The target is an ABC-type transport auxiliary lipoprotein component domain-containing protein from Alphaproteobacteria.

Target sequence: MLSRRLALLALAALPASCASPNPTLYVLGIEPGPIHSAAPRVIQMRAIAVAHYLERSQIVRSSEGYRMDVLSNEWWGEPLDTMIGRILVQELNERLPGSTVYGESGAISTPPDATVEINLQRFDLNREGAVLLNAQVAVDGRTLASRGVTFTVRPADGTTAAMVAAMSMATAQLADVIAGMLAGR

Starting nanobody, numbered sequentially along the chain: EVQLLESGGGLVQPGGSLRLSCAASGFPVSKYDMSWVRQAPGKGPEWVSGIASDGDKTYYADSVQGRFTISRDNSKNTLYLQMNSLRAEDTAVYYCARVTFIYAGNNIIGIKIDSRGQGTLVTVSS

Structure prediction before any mutation:
Amino acid sequence: MLSRRLALLALAALPASCASPNPTLYVLGIEPGPIHSAAPRVIQMRAIAVAHYLERSQIVRSSEGYRMDVLSNEWWGEPLDTMIGRILVQELNERLPGSTVYGESGAISTPPDATVEINLQRFDLNREGAVLLNAQVAVDGRTLASRGVTFTVRPADGTTAAMVAAMSMATAQLADVIAGMLAGR
Amino acid sequence: EVQLLESGGGLVQPGGSLRLSCAASGFPVSKYDMSWVRQAPGKGPEWVSGIASDGDKTYYADSVQGRFTISRDNSKNTLYLQMNSLRAEDTAVYYCARVTFIYAGNNIIGIKIDSRGQGTLVTVSS
Repeated sequence: MLSRRLALLALAALPASCASPNPTLYVLGIEPGPIHSAAPRVIQMRAIAVAHYLERSQIVRSSEGYRMDVLSNEWWGEPLDTMIGRILVQELNERLPGSTVYGESGAISTPPDATVEINLQRFDLNREGAVLLNAQVAVDGRTLASRGVTFTVRPADGTTAAMVAAMSMATAQLADVIAGMLAGR
Repeated sequence: EVQLLESGGGLVQPGGSLRLSCAASGFPVSKYDMSWVRQAPGKGPEWVSGIASDGDKTYYADSVQGRFTISRDNSKNTLYLQMNSLRAEDTAVYYCARVTFIYAGNNIIGIKIDSRGQGTLVTVSS
């Protein structure tokens, strides 16, 4: 049995180190897009896979070259993979009014007519200062179709809020492509 | 000195309800934007809900919309979070925070946390 003196010293040290950061937290916004009516009726959005460098709370501003620029005090207000999945479910439901799109929450018991899988490969600023979204998208319905997509959106200014707004617009462009794929385009 | 003290957490079964309270001192809650932020073990912080100083407009994360209700009682200088239809994924430490909202149009797209309390643990487990 370890001495209670070790436990008391650890307890004293823990209170002295309890200061937590107070980051600014950001979320992606919902953006409208074109409506499609010829899509499968029940669609499941599978869990979003993100590249390893994006598996963090902090917003990555840039990953150009051999450098990764991570914002120390500006964080996603939800895990990025979870947030993108939720945003896309809502954006797809808005684009596909004849369909029901659901995510990984698991509450819906209806089997899907199609599934959507996304591997997000890049989501940060390119060398020119525009948001770059790079992803692989797969739709599994009657047949399996997949494609690589790339979107760029220039932020209105150099603030993190403008970058997040541009990221929301890029995510909406991804939703547009997915909706088109689901509708046979 | 700004102080925020959360209470009302505990163990609850899925589908259950809890009401969190946050007693504020050192400032009037009526004059500041306020939020609830939660943090699950081993995860980053997640914004849950906010109430604006101007007009008491309320805002909710998509994950809690329709299940949670933020409110405040200015006479008691207290912020509340009513949590209904609780799920296992709601398990977290819940923090009351004085914040500055970041807007895109009429929507909150971010919060800057000015100060927060020590949190109250909510566990949703069967």

All structures and outcomes here are computed predictions, and none has been tested in the laboratory.

## Round 1: N107T

What does N107T, in the binder's CDR3, do? It is predicted to be neutral, so the starting design remains the current lead. The pose shifts, but neither asparagine nor threonine keeps a stable contact with the target.

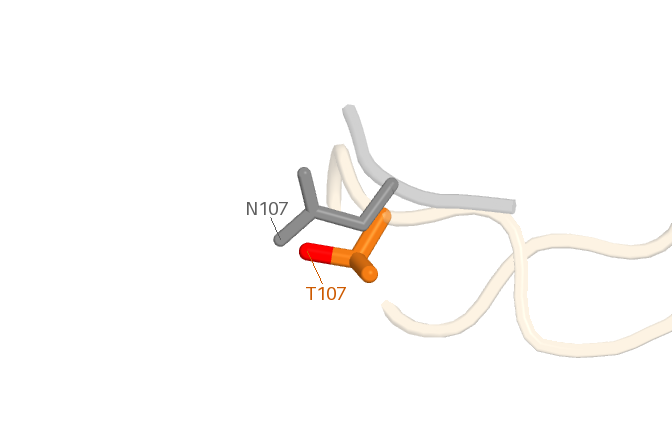
N107T is shown with the old side chain gray and the new one orange; target residues, blue in close-ups, are too distant to appear. Throughout, dashed lines are the polar contacts of just the one model drawn; the text goes by what most predictions agree on, which may be fewer bonds.

## Round 2: K57I+I108L

How does the binder fare with K57I+I108L, in CDR2 and CDR3? The pair is predicted to improve binding and is carried forward. Position 57 has no lasting target contact before or after, and leucine at 108 only grazes target V27, as isoleucine does. However, the pose shifts, and binder N107 gains a hydrogen bond to target E31. The benefit may therefore be indirect, and neither edit can be credited alone.

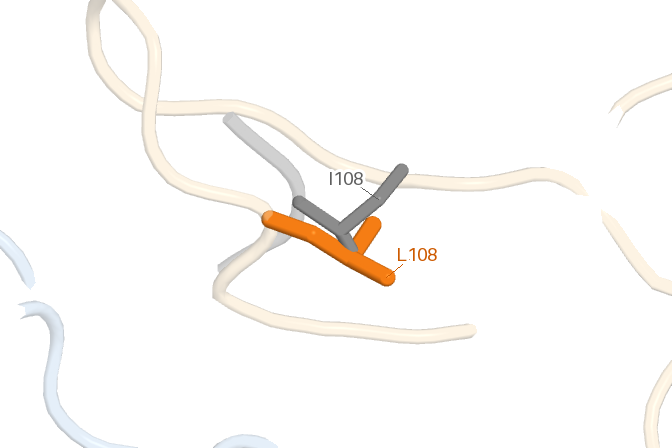
I108L is shown, with no target residue near enough to draw.

## Round 3: N107S+I111L

What follows from N107S+I111L in CDR3? The predicted effect is deleterious, and the current lead stays. In the lead, binder N107 rests against target G29 and hydrogen-bonds to E31 and the I30 backbone. The shorter serine loses all of this, and binder E46 parts from target G77. Leucine at 111 keeps both the backbone hydrogen bond and the packing with target L25, so N107S is the likelier cause.

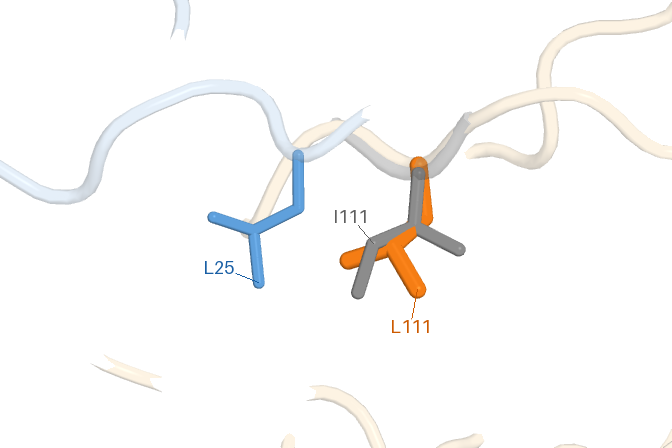
I111L is shown beside target L25.

## Round 4: A104F+N107W

What happens when A104F+N107W puts aromatic rings into CDR3? Binding is predicted to be severely impaired, and the edits are dropped. In the current lead, binder A104 just reaches target A165, while N107 engages target G29, I30 and E31. The variant cannot be placed reliably, so its contacts are unknown. Tryptophan probably cannot reproduce the small amide's hydrogen bonds, though phenylalanine may also contribute.

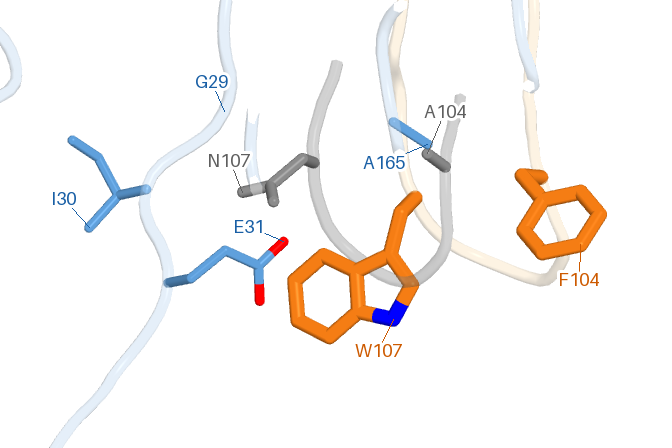
A104F+N107W is laid onto the earlier design's pose, with target G29, I30, E31 and A165.

## Round 5: G110I

How does G110I, which adds a side chain in CDR3, turn out? It is predicted to be strongly deleterious and is not kept. Binder G110 lightly brushes target L25 and Y26, and lies between I109 and I111, whose backbones pair with a target strand. Isoleucine may be awkward to fit beside that pairing, but the variant has no dependable pose to confirm this.

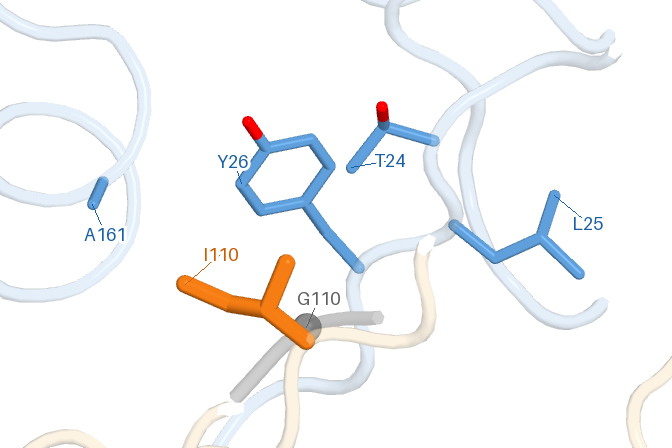
G110I is shown with target T24, L25, Y26 and A161.

## Round 6: N107W+G110V

What about N107W+G110V, both in CDR3? Together they are predicted to impair binding greatly, leaving the current lead in place. The edits remove the amide that bonds to target I30 and E31 and add bulk near target L25 and Y26. The variant's placement is uncertain, and this round alone cannot separate the two effects.

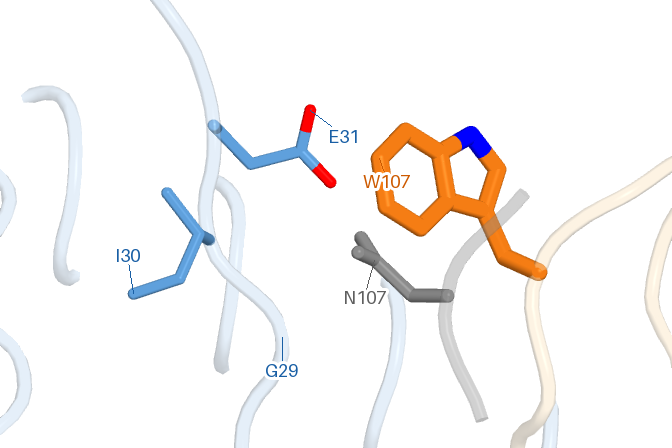
N107W is laid onto the earlier design's pose, with target G29, I30 and E31.

## Round 7: I102V

What does trimming a CDR3 side chain with I102V do? It is predicted to impair binding, so isoleucine stays. Binder I102 sits against target Y26, whereas valine, a carbon smaller, only skims T24, Y26 and A161. Binder K112 gains contact with target T24, but N107 loses its hold on target G29, I30 and E31. Looser packing at one point seems to unsettle another part of the loop.

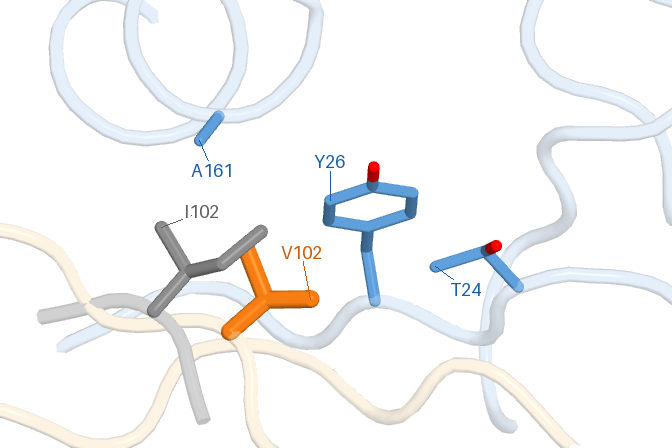
I102V is shown with target T24, Y26 and A161.

## Round 8: V29F

How does the binder respond to V29F in CDR1? Predicted binding is essentially unchanged, and the edit is not adopted. Neither valine nor the larger phenylalanine makes a persistent target contact, which probably explains why the swap matters so little.

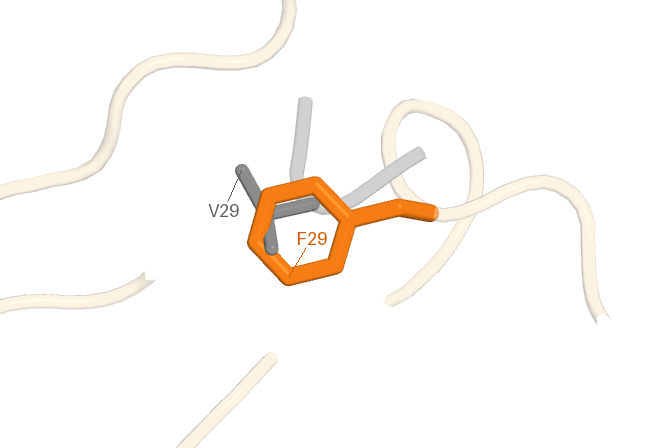
V29F is shown, with no target residue within drawing range.

## Round 9: G110V

What does G110V do by itself? It is predicted to be beneficial and joins the current lead. Where glycine hardly meets the target, valine nestles against target Y26 and A161. The pose shifts: framework W47 gains packing with target V27 and G77, and framework P45 trades target L25 for P23. Binder I102 leaves target Y26, and binder E46 leaves target G77.

A compact hydrophobic group appears to suit this spot, while isoleucine's extra carbon may be too much. The result also points to N107W as the damaging edit in round 6.

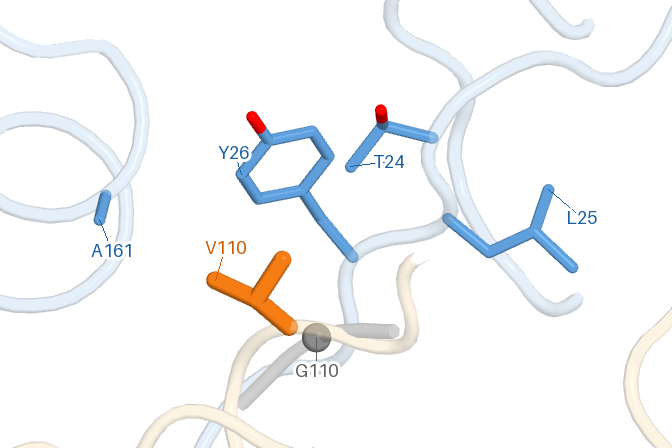
G110V is shown with target T24, L25, Y26 and A161.

## Round 10: N107F+L108Y

What comes of N107F+L108Y, at neighboring CDR3 positions? The pair is predicted to be highly deleterious and is set aside. In the current lead, binder N107 lies against target G29 and I30 and hydrogen-bonds to I30 and E31, while L108 has only marginal contact with target V27. No trustworthy pose emerges for the variant. Phenylalanine's side chain cannot form those hydrogen bonds, a plausible cause, although the tyrosine's share is unknown.

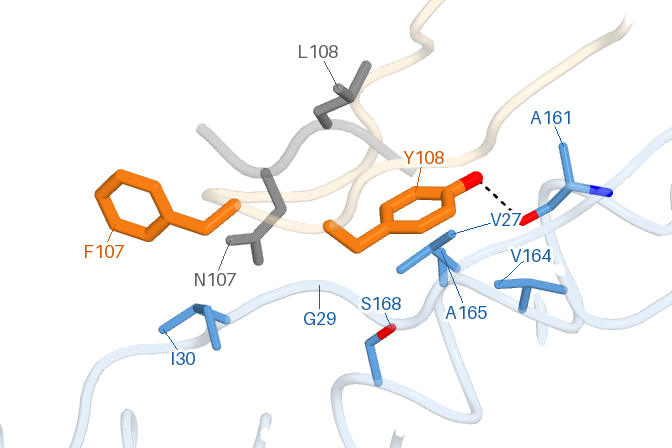
N107F+L108Y is shown with target residues including V27, G29, I30 and V164.

## Round 11: L108Y+I109F

How does L108Y+I109F, a step further along CDR3, compare? It is predicted to impair binding severely, and the current lead stands. Binder L108 is peripheral, but I109 forms a backbone hydrogen bond with target V27 and leans on V164 in a target helix. Rigid rings might disturb this fit between strand and helix, but the variant's position is too uncertain to tell, and neither edit is tested alone.

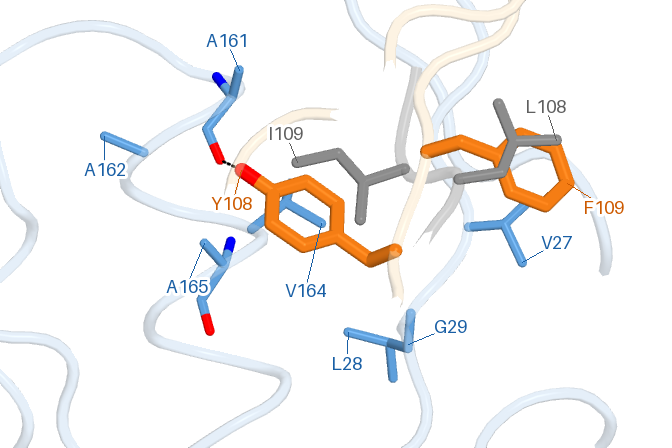
L108Y+I109F is shown with target residues including V27, L28, A161 and V164.

## Round 12: V110W

What is the effect of V110W in CDR3? The prediction is strongly deleterious, so valine is retained. Binder V110 fits against target Y26 and A161, whereas the tryptophan variant finds no reliable placement. Taken with glycine and isoleucine, this suggests a space that rewards filling but holds only a small side chain.

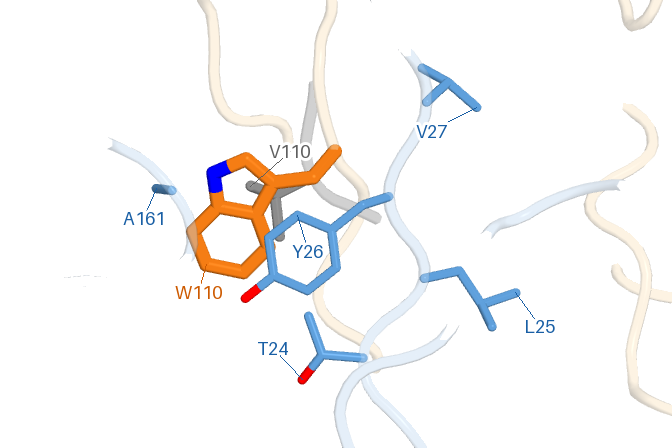
V110W is shown with target T24, L25, Y26, V27 and A161.

## Round 13: I113N

What happens when I113N places a polar side chain late in CDR3? Binding is predicted to be greatly impaired, and the edit is discarded. Binder I113 lies against target N22, and with asparagine there the binder cannot be positioned with confidence. Although N22 is polar, nonpolar bulk may be needed to cover this surface or to support the loop's shape.

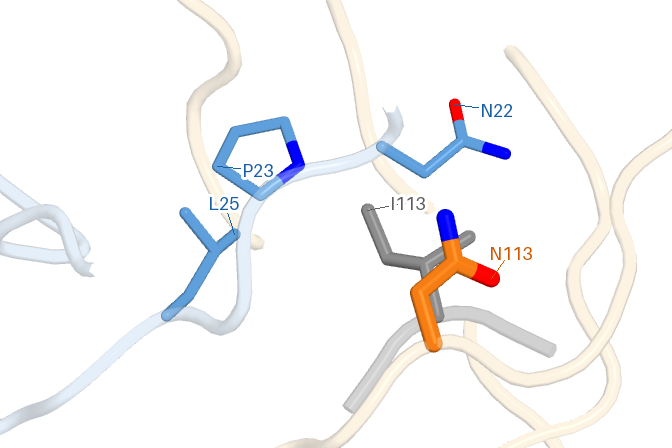
I113N is shown with target N22, P23 and L25.

## Round 14: N107V

How does N107V in CDR3 fare? It is predicted to impair binding sharply, so asparagine stays. Valine still meets target G29, but loses the packing with I30 and the hydrogen bonds to I30 and E31. Binder W47 also parts from target V27, and binder R116 loses its hydrogen bond to target N22.

Binder P45 and W47 gain contact with target L25, and binder I113 gains a backbone hydrogen bond to target P23, apparently without compensating. Since valine is close to asparagine in size, the missing polar group is the likely explanation.

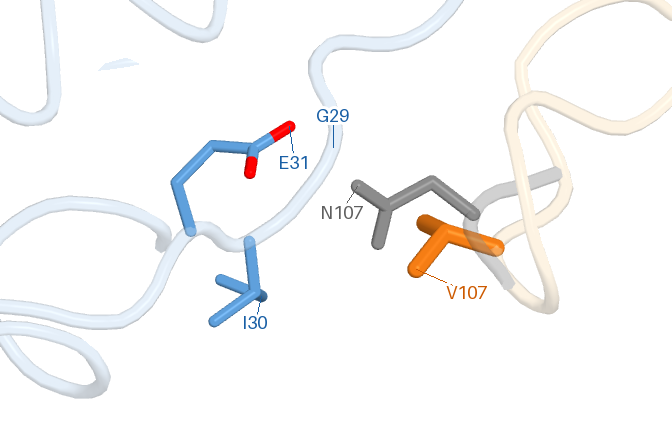
N107V is shown with target G29, I30 and E31.

## Round 15: N107Q+V110I

What if N107Q+V110I lengthens each of these CDR3 side chains by a carbon? The combination is predicted to be highly deleterious and is not kept. Glutamine still touches target I30 and bonds to its backbone, but loses G29 and E31. Isoleucine keeps valine's contacts with target Y26 and A161.

The pose shifts: binder W47 and I111 lose target V27, and binder D62 loses its hydrogen bond to target E78. Meanwhile binder I113 gains target P23 and L25, and binder D114 bonds to target N22. Length seems to matter even when chemistry is preserved, though either edit could be responsible.

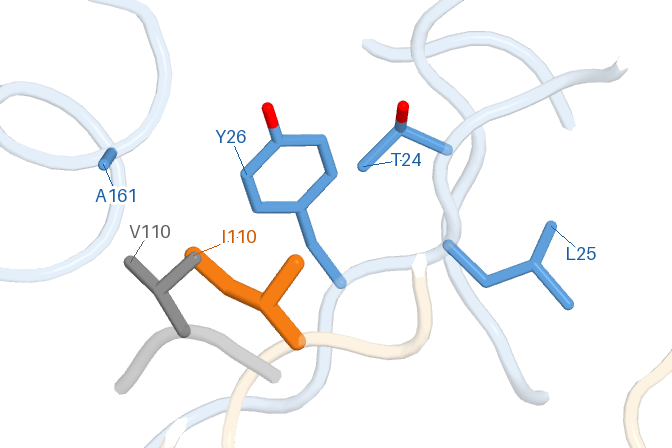
V110I is shown with target T24, L25, Y26 and A161.

## The resulting design

The best design overall carries K57I+I108L+G110V. It is predicted to improve binding greatly over the start, with moderate confidence in the modelled interface.

Final sequence: EVQLLESGGGLVQPGGSLRLSCAASGFPVSKYDMSWVRQAPGKGPEWVSGIASDGDITYYADSVQGRFTISRDNSKNTLYLQMNSLRAEDTAVYYCARVTFIYAGNNLIVIKIDSRGQGTLVTVSS

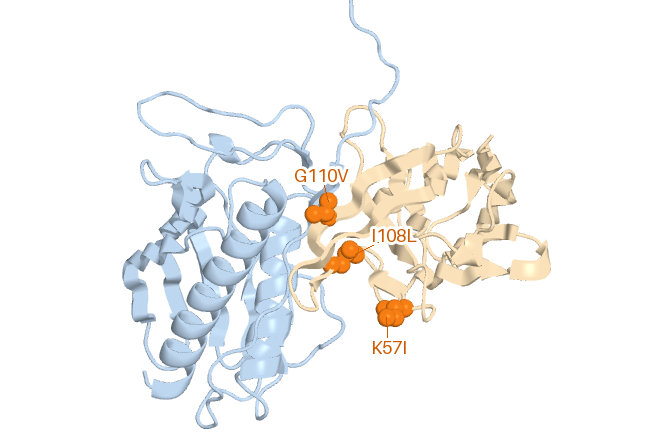
The whole final complex is shown with the target pale blue, the binder pale orange and the side chains changed by K57I+I108L+G110V as orange spheres.

## What this target wants

The predictions favor a CDR3 that runs along the target's strand, with the backbones of binder I109 and I111 hydrogen-bonded to target V27 and L25. Aliphatic side chains complete the fit: I109 against target V164, V110 against Y26 and A161, I111 against L25 and V27, and I113 against N22. At binder position 107 they favor asparagine, which reaches both target E31 and the I30 backbone. Once those bonds form, every variant replacing it fares worse.

The framework carries the rest of the modelled interface. Hydrophobic V37, P45 and W47 cover target P23, L25, V27, W75 and G77. Binder A61 and D62 meet target E78, D62 also meets target R86, and binder R116 hydrogen-bonds to target N22. These positions are never edited, so their preferences remain untested.

The predictions argue against going larger than valine at binder position 110, making 113 polar, or shortening I102, at least while 110 is glycine. They also disfavor new aromatic rings from 104 to 110, although most of those are tried only in pairs.